# Mutating a nanobody against a bacterial DUF86 domain-containing protein

Target, a bacterial DUF86 domain-containing protein: MSERGDASVIDRKILDAASKLGDPYKVLNDTLKSYLIKRIVELTQIIRRFEKKYGVNFKEFEGRNLLDQLGHTWEVEEDYYEWDRAVTELERLEEILMELV

Starting nanobody, numbered sequentially along the chain: EVKLVESGGGLVQPGGSLRLSCAASGFTIRDYLMAWYRQTPGKQRDLVADINTDGRTNYGDSVKGRFTISRDNTKNTVYLQMNSLKPEDTAVYYCTAFLELPLTGKTYDLSWGQGTQVTVSS

The predicted pose of the binder on its target:
């Protein structure tokens, strides 16, 4: 109830703005989908660069323990963490997008 | 606004050629799977050709060897070169864009054009 009350005020302003553009629920849904698609494209590009650099996908990189085999250089460690963050975020965003379909 | 606009359709004799173009606006085609579909009245849309972000192509069996899909990312445009046209190729041709979800392998429909008519008739 209180969560709904607080969201009521925010929803009204957002709904009023979206209503000026068309059906407000369609406008908001399309806007959220556009955001998700943009982020997914960005993360995919990051992941593709690492796949090219290391010749494997992230699951293979982790599964073969290539971080240890490549000597834990600063570059390989930074790449591993950036790659891991990108894959983790991409997984989350794909789930959210598919729930909206 | 995400938009795809087809052009280049028309009336052609059997054995002739046409080149379809699909101009994209509101997004960059480089990151998307681009495709051509066709539809005759009362039938489902059939895949004609697709081209992925890496430039790999696939063709429907009935057009393989006769049609060529290509993309020009600098012009934000996709093409379908159609050679050796047959009456069976008569259809409305649609340009489409899909986002391939790399982790699940599913696709999300981004956009469909309004279509361009191709008529192959004696």
């Amino acid at each position: 109830m209180s969560e709904r009350g607080d969201a009521s005020v925010i929803d009204r302003k957002i709904l009023d703005a979206a209503s000026k553009l068309g059906d407000p629920y369609k406008v908001l849904n399309d806007t959220l989908k556009s955001y998700l698609i943009k982020r997914i494209v960005e993360l995919t590009q990051i992941i593709r660069r690492f796949e090219k650099k290391y010749g494997v996908n992230f699951k293979e990189f982790e599964g073969r323990n290539l971080l240890d085999q490549l000597g834990h250089t600063w570059e390989v460690e930074e790449d591993y963490y950036e790659w891991d963050r990108a894959v983790t975020e991409l997984e989350r965003l794909e789930e959210i997008l598919m729930e909206l379909v | 606004e995400v938009k795809l606009v087809e052009s280049g359709g028309g009336l052609v004799q059997p054995g002739g050629s046409l080149r379809l173009s699909c101009a994209a606006s509101g997004f960059t085609i480089r990151d998307y799977l681009m495709a051509w579909y066709r539809q005759t009245p009362g039938k489902q849309r059939d895949l004609v050709a697709d081209i992925n972000t890496d430039g790999r192509t696939n063709y429907g069996d009935s057009v393989k060897g006769r049609f060529t899909i290509s993309r020009d990312n600098t012009k934000n445009t996709v093409y379908l070169q159609m050679n050796s046209l047959k009456p069976e190729d008569t259809a409305v041709y649609y340009c489409t864009a899909f986002l391939e979800l790399p982790l699940t392998g599913k696709t999300y429909d981004l956009s469909w054009g309004q279509g361009t008519q191709v008529t192959v008739s004696s």

All structures and binding outcomes here are a model's predictions, with nothing measured in the laboratory.

1. What does Y108F do to the nanobody's CDR3 loop, where the tyrosine rests against target I37, L97 and V101? Predicted affinity decreases, and the starting design remains the incumbent. F108 keeps L97 and V101 but loses I37, so the hydroxyl may help extend or position the side chain across this hydrophobic patch.

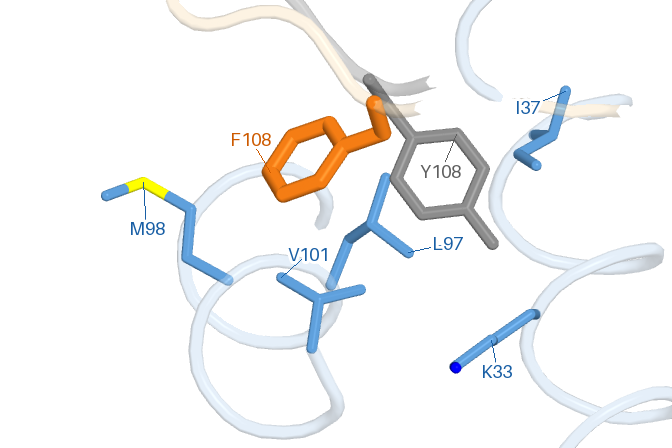
Y108F, with the old side chain gray, the new one orange, and target K33, I37, L97, M98 and V101 blue. Each close-up shows one of several predicted models, with close polar atoms joined by dashes; a bond that most other predictions lack is treated as absent in the text.

2. In CDR3, T104 hydrogen bonds to target E94 through both backbone and side chain, so how does T104L fare? The design is more likely to bind, by the model, and becomes the incumbent. L104 keeps the backbone bond and lies against target E94, E95 and M98, while binder L99 gains target I40 and binder L103 gains target V87. The broader packing probably outweighs the lost hydroxyl.

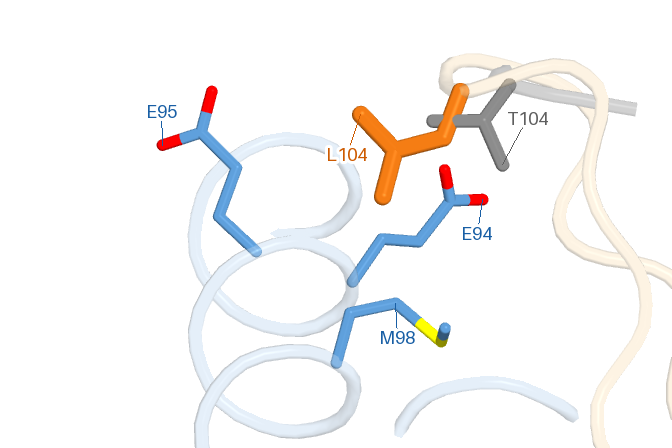
T104L beside target E94, E95 and M98.

3. What happens with L99F and L101S in CDR3, where L99 touches target I37 and I40, and L101 meets target I40, E94 and M98? Predicted affinity drops sharply, and neither is kept. The model cannot place this nanobody reliably. The ring may crowd the interface, or serine may give up hydrophobic contact, but the two effects cannot be separated.

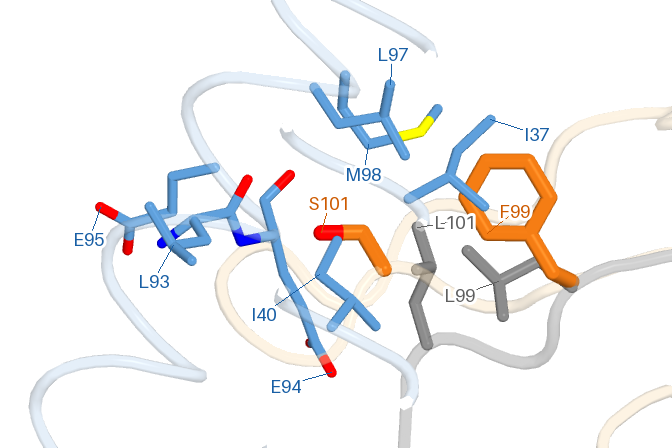
L99F and L101S laid onto the incumbent's pose, near target I37, I40, E94 and M98.

4. Does D31N matter in CDR1, where the aspartate touches target V41 and hydrogen bonds to target Q45? Predicted affinity is essentially unchanged, so the incumbent stays. Asparagine makes both contacts, suggesting that they do not need a negative charge.

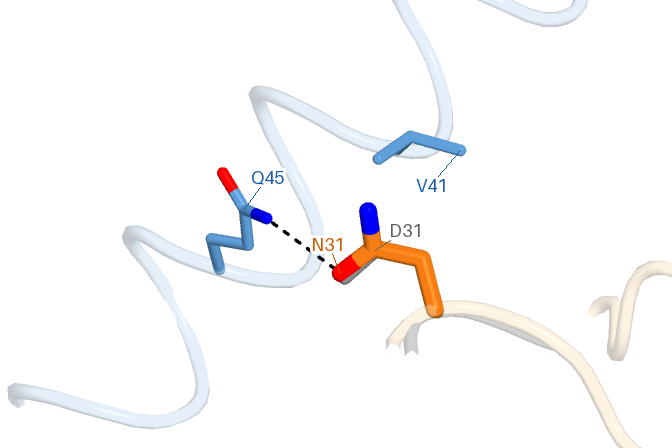
D31N beside target V41 and Q45.

5. How does L99R fare in place of the leucine lying against target I37 and I40? By the model, binding becomes far less likely, and L99 stays. No dependable pose emerges, plausibly because a long, charged side chain is costly to bury against isoleucines.

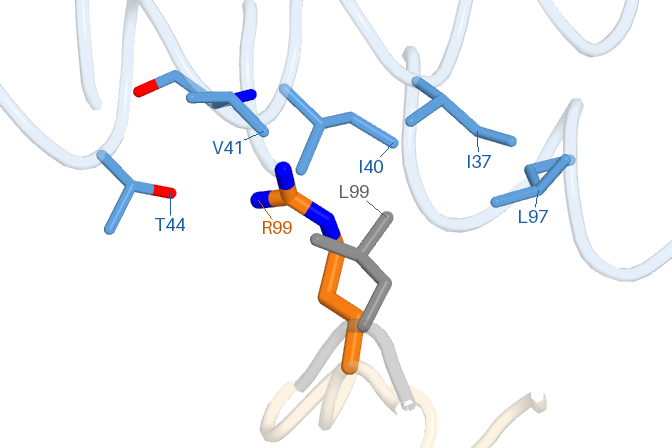
L99R laid onto the incumbent's pose, near target I37, I40, V41, T44 and L97.

6. What comes of pairing Y32F with P102I, when Y32 in CDR1 contacts target I37 and V41, and P102 in CDR3 only grazes target L90 and E94? Predicted affinity increases, and both join T104L in the new incumbent. F32 keeps the same partners, while I102 fits against target T44 and L90 and forms a backbone hydrogen bond to E94. Binder L104 loses target E95 and M98. Isoleucine supplies a backbone NH that proline lacks, a plausible source of the gain, though this design does not isolate either mutation.

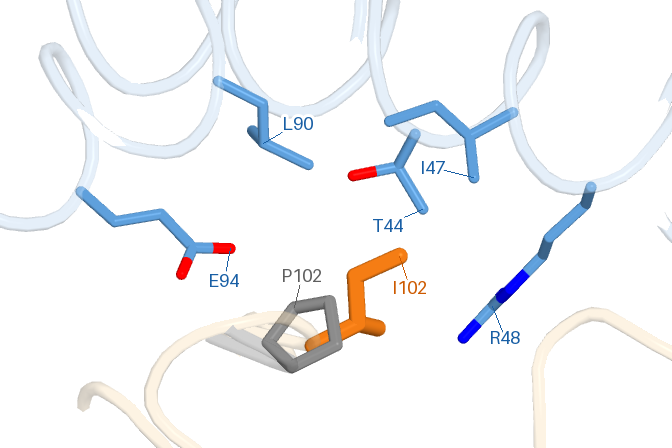
P102I among target T44, I47, R48, L90 and E94.

7. In CDR3, L103 sits against target V87, L90 and E91, with a backbone hydrogen bond to E94, so what does L103R do? It lowers predicted affinity and is dropped. R103 keeps the backbone bond and touches L90, E91 and E94, but loses V87. No salt bridge to either glutamate appears, so the charge seems to offer little in return for the lost hydrophobic contact.

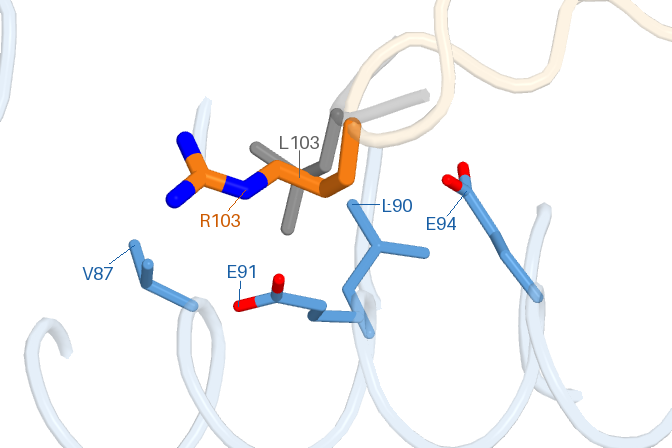
L103R beside target V87, L90, E91 and E94.

8. What if L99V, at the contact with target I37 and I40, accompanies L103D, at the contact with target V87, L90, E91 and E94? The model rates this design far less likely to bind, and the incumbent stands. There is no trustworthy pose to inspect. Valine may be too short, and aspartate may repel the target's glutamates, but either or both could be responsible.

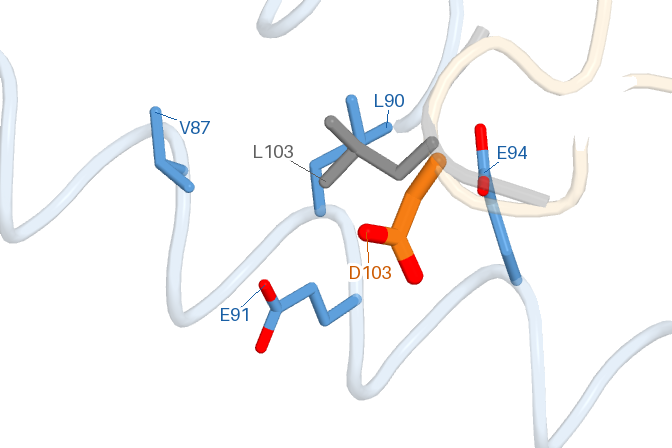
L103D with target V87, L90, E91 and E94.

9. How do L103F and L104W fare together, when L103 contacts target V87, L90 and E91, L104 leans on target E94, and both backbones hydrogen bond to E94? Predicted affinity falls steeply, so both leucines stay. F103 retains its partners, while W104 reaches target E95 and M98 but loses its bond to E94. Binder L101 also loses target I40, and binder I102 loses target T44, suggesting that the added bulk displaces the loop.

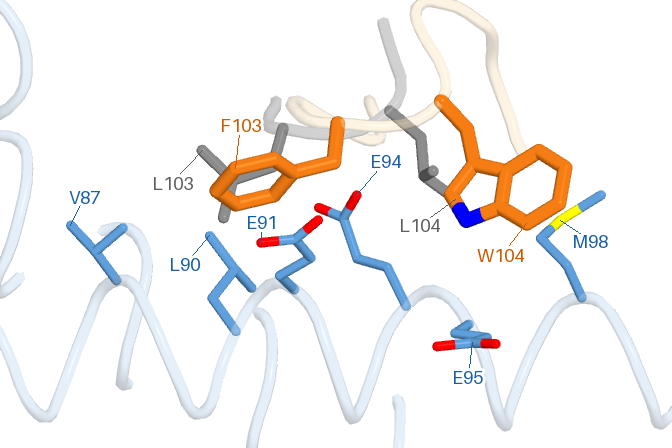
L103F and L104W against target V87, L90, E91, E94, E95 and M98.

10. What does I102Y do where isoleucine touches target T44 and L90 and hydrogen bonds to E94 through its backbone? The design is about as likely to bind, by the model, and I102 stays. Y102 keeps T44 and the backbone bond, and trades L90 for target I47, R48 and E51, with a hydrogen bond to E51. Binder D54 also gains a salt bridge to target R48. These exposed polar contacts may only just repay the loss of L90 and of bonds to water.

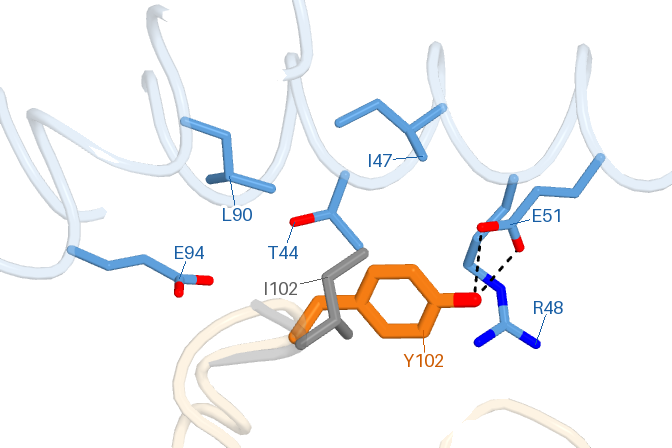
I102Y among target T44, I47, R48, E51, L90 and E94.

11. What follows when D31N, at the contact with target V41 and Q45, is combined with I102P, at the contact with target T44, L90 and E94? Predicted affinity decreases, and the incumbent holds. N31 keeps its contacts, but P102 only brushes its neighbours and loses the backbone bond. Binder F32 loses target V41, while binder L104 regains target E95 and M98. Since D31N alone is neutral, proline is the likely cause, supporting a role for I102 in design 6.

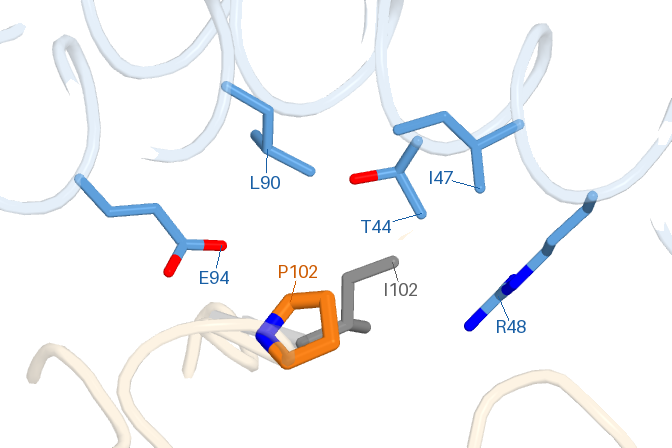
I102P among target T44, I47, R48, L90 and E94.

12. Now that L104 touches only target E94, with a backbone hydrogen bond to it, what does the reversal L104T do? Predicted affinity holds roughly steady, and L104 is retained. T104 keeps both interactions and adds a side-chain hydrogen bond to E94. Leucine's earlier advantage may have depended on target E95 and M98, which it no longer reaches in the incumbent.

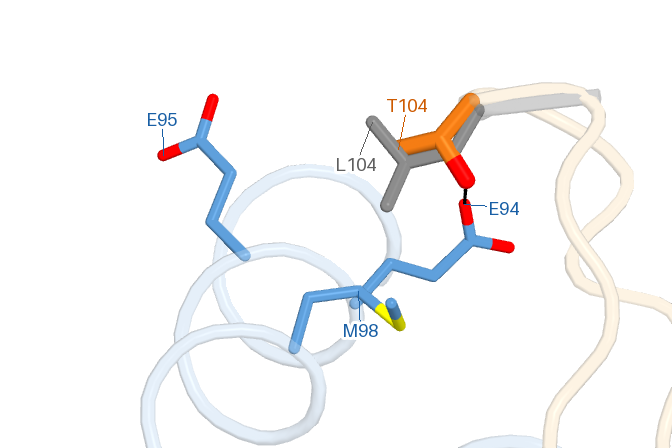
L104T beside target E94, E95 and M98.

13. What is the effect of L103Y with Y108R, when L103 meets target V87, L90, E91 and E94, and Y108 covers target I37, L97 and V101? Binding is much less likely, by the model, and neither is kept. Y103 retains E91 and the backbone bond to E94 but exchanges V87 and L90 for target E95. R108 touches only target M98 and V101, and binder E1 comes near the like-charged target D30. Poorer coverage of both hydrophobic patches probably contributes, though neither mutation is tested alone.

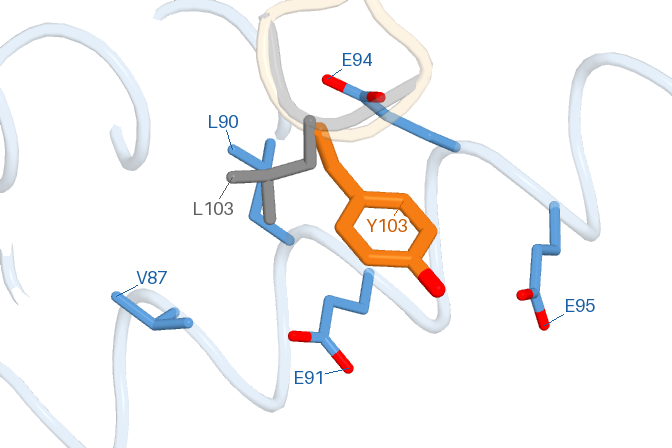
L103Y near target V87, L90, E91, E94 and E95.

14. How does I102W fare where isoleucine contacts target T44, L90 and E94? A large decrease in predicted affinity leaves the incumbent in place. W102 keeps T44 and the backbone bond to E94 and swaps L90 for target R48, while binder L104 gains target E95. Tyrosine also loses L90, without a net penalty, so the contacts do not fully explain the drop. Tryptophan may be too bulky, and it lacks tyrosine's bond to target E51.

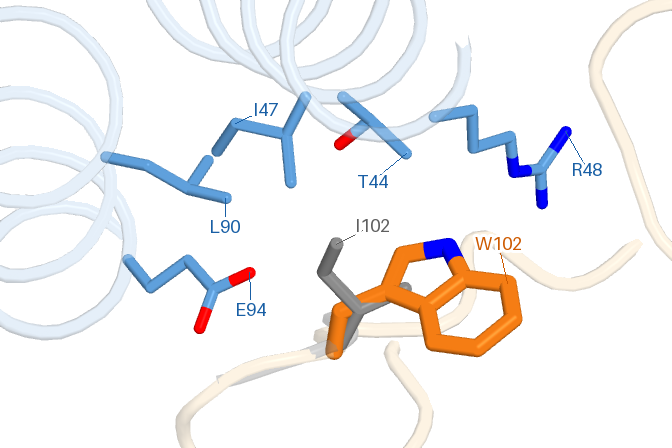
I102W among target T44, I47, R48, L90 and E94.

15. What do D31G and L103N do together, given that D31 engages target V41 and Q45, and L103 engages target V87, L90, E91 and E94? The model finds binding less likely, so both are discarded. G31 loses the hydrogen bond to Q45 and scarcely reaches V41, while N103 loses V87 but keeps the rest. Either loss could account for the decline.

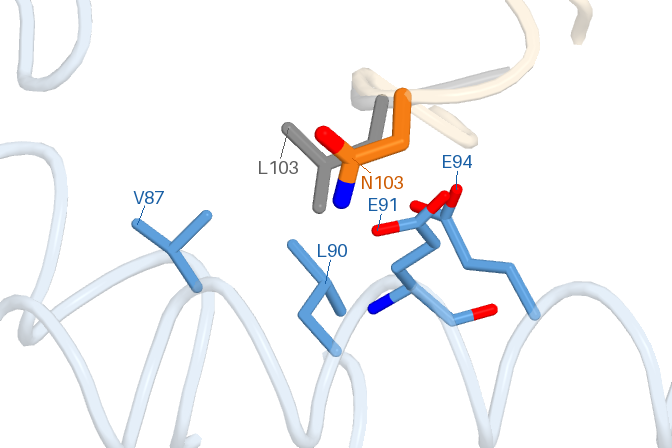
L103N beside target V87, L90, E91 and E94.

16. What happens when L104T, at the contact with target E94, is paired with D109P, at a CDR3 position with no lasting target contact? Predicted affinity decreases, and the incumbent stays. T104 keeps only the backbone bond to E94, and P109 makes no stable contact either. Because L104T alone is neutral, proline is the likelier cause, perhaps by distorting the loop.

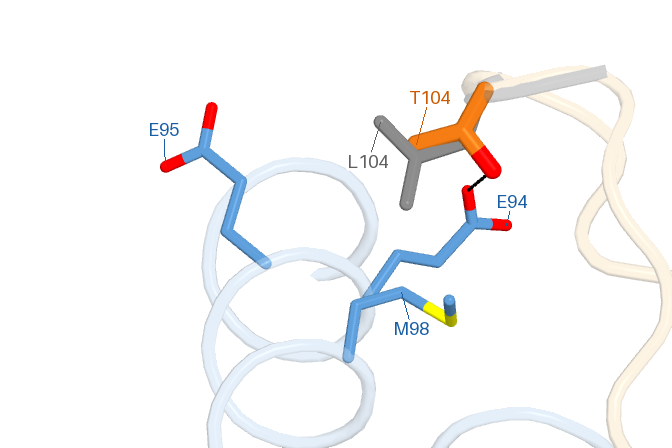
L104T with target E94, E95 and M98.

The best overall is design 6, carrying Y32F, P102I and T104L: EVKLVESGGGLVQPGGSLRLSCAASGFTIRDFLMAWYRQTPGKQRDLVADINTDGRTNYGDSVKGRFTISRDNTKNTVYLQMNSLKPEDTAVYYCTAFLELILLGKTYDLSWGQGTQVTVSS

Its predicted affinity is far higher than that of the starting nanobody, although confidence in the modelled interface is only moderate.

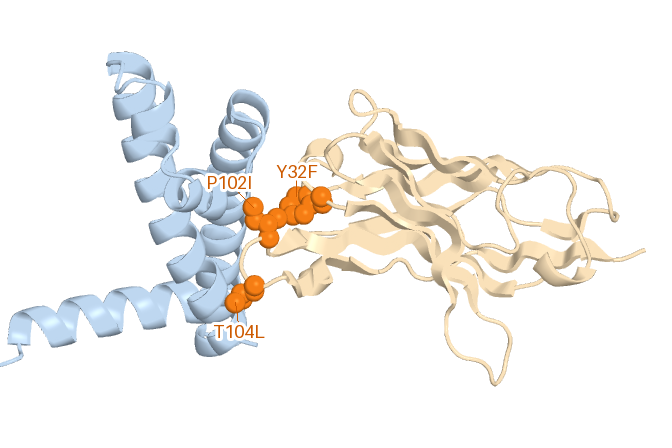
The whole final complex, with the target pale blue, the nanobody pale orange, and the Y32F, P102I and T104L side chains as orange spheres.

The predictions favor a CDR3 that lays medium-sized hydrophobic side chains across the target's helices. Binder L99 covers target I37 and I40, binder L101 covers target I40 and M98, binder I102 meets target T44 and L90, and binder L103 reaches target V87 and L90. The backbone of binder positions 102 to 104 hydrogen bonds to target E94. In the final design, tyrosine serves about equally well at 102, as does threonine at 104.

Around this core, the model favors tyrosine at binder 108 against target I37, L97 and V101, and aspartate or asparagine at binder 31 to hydrogen bond to target Q45. An aromatic ring at binder 32 covers target I37 and V41. Binder T53 and E100 engage target R48 by a hydrogen bond and a salt bridge, respectively, though neither is tested by mutation.

The predictions argue against arginine at binder 99 or 103, proline or tryptophan at 102, and phenylalanine at 108. Less directly, the paired mutations caution against small polar residues at 101 or 103, large rings at both 103 and 104, and proline at 109.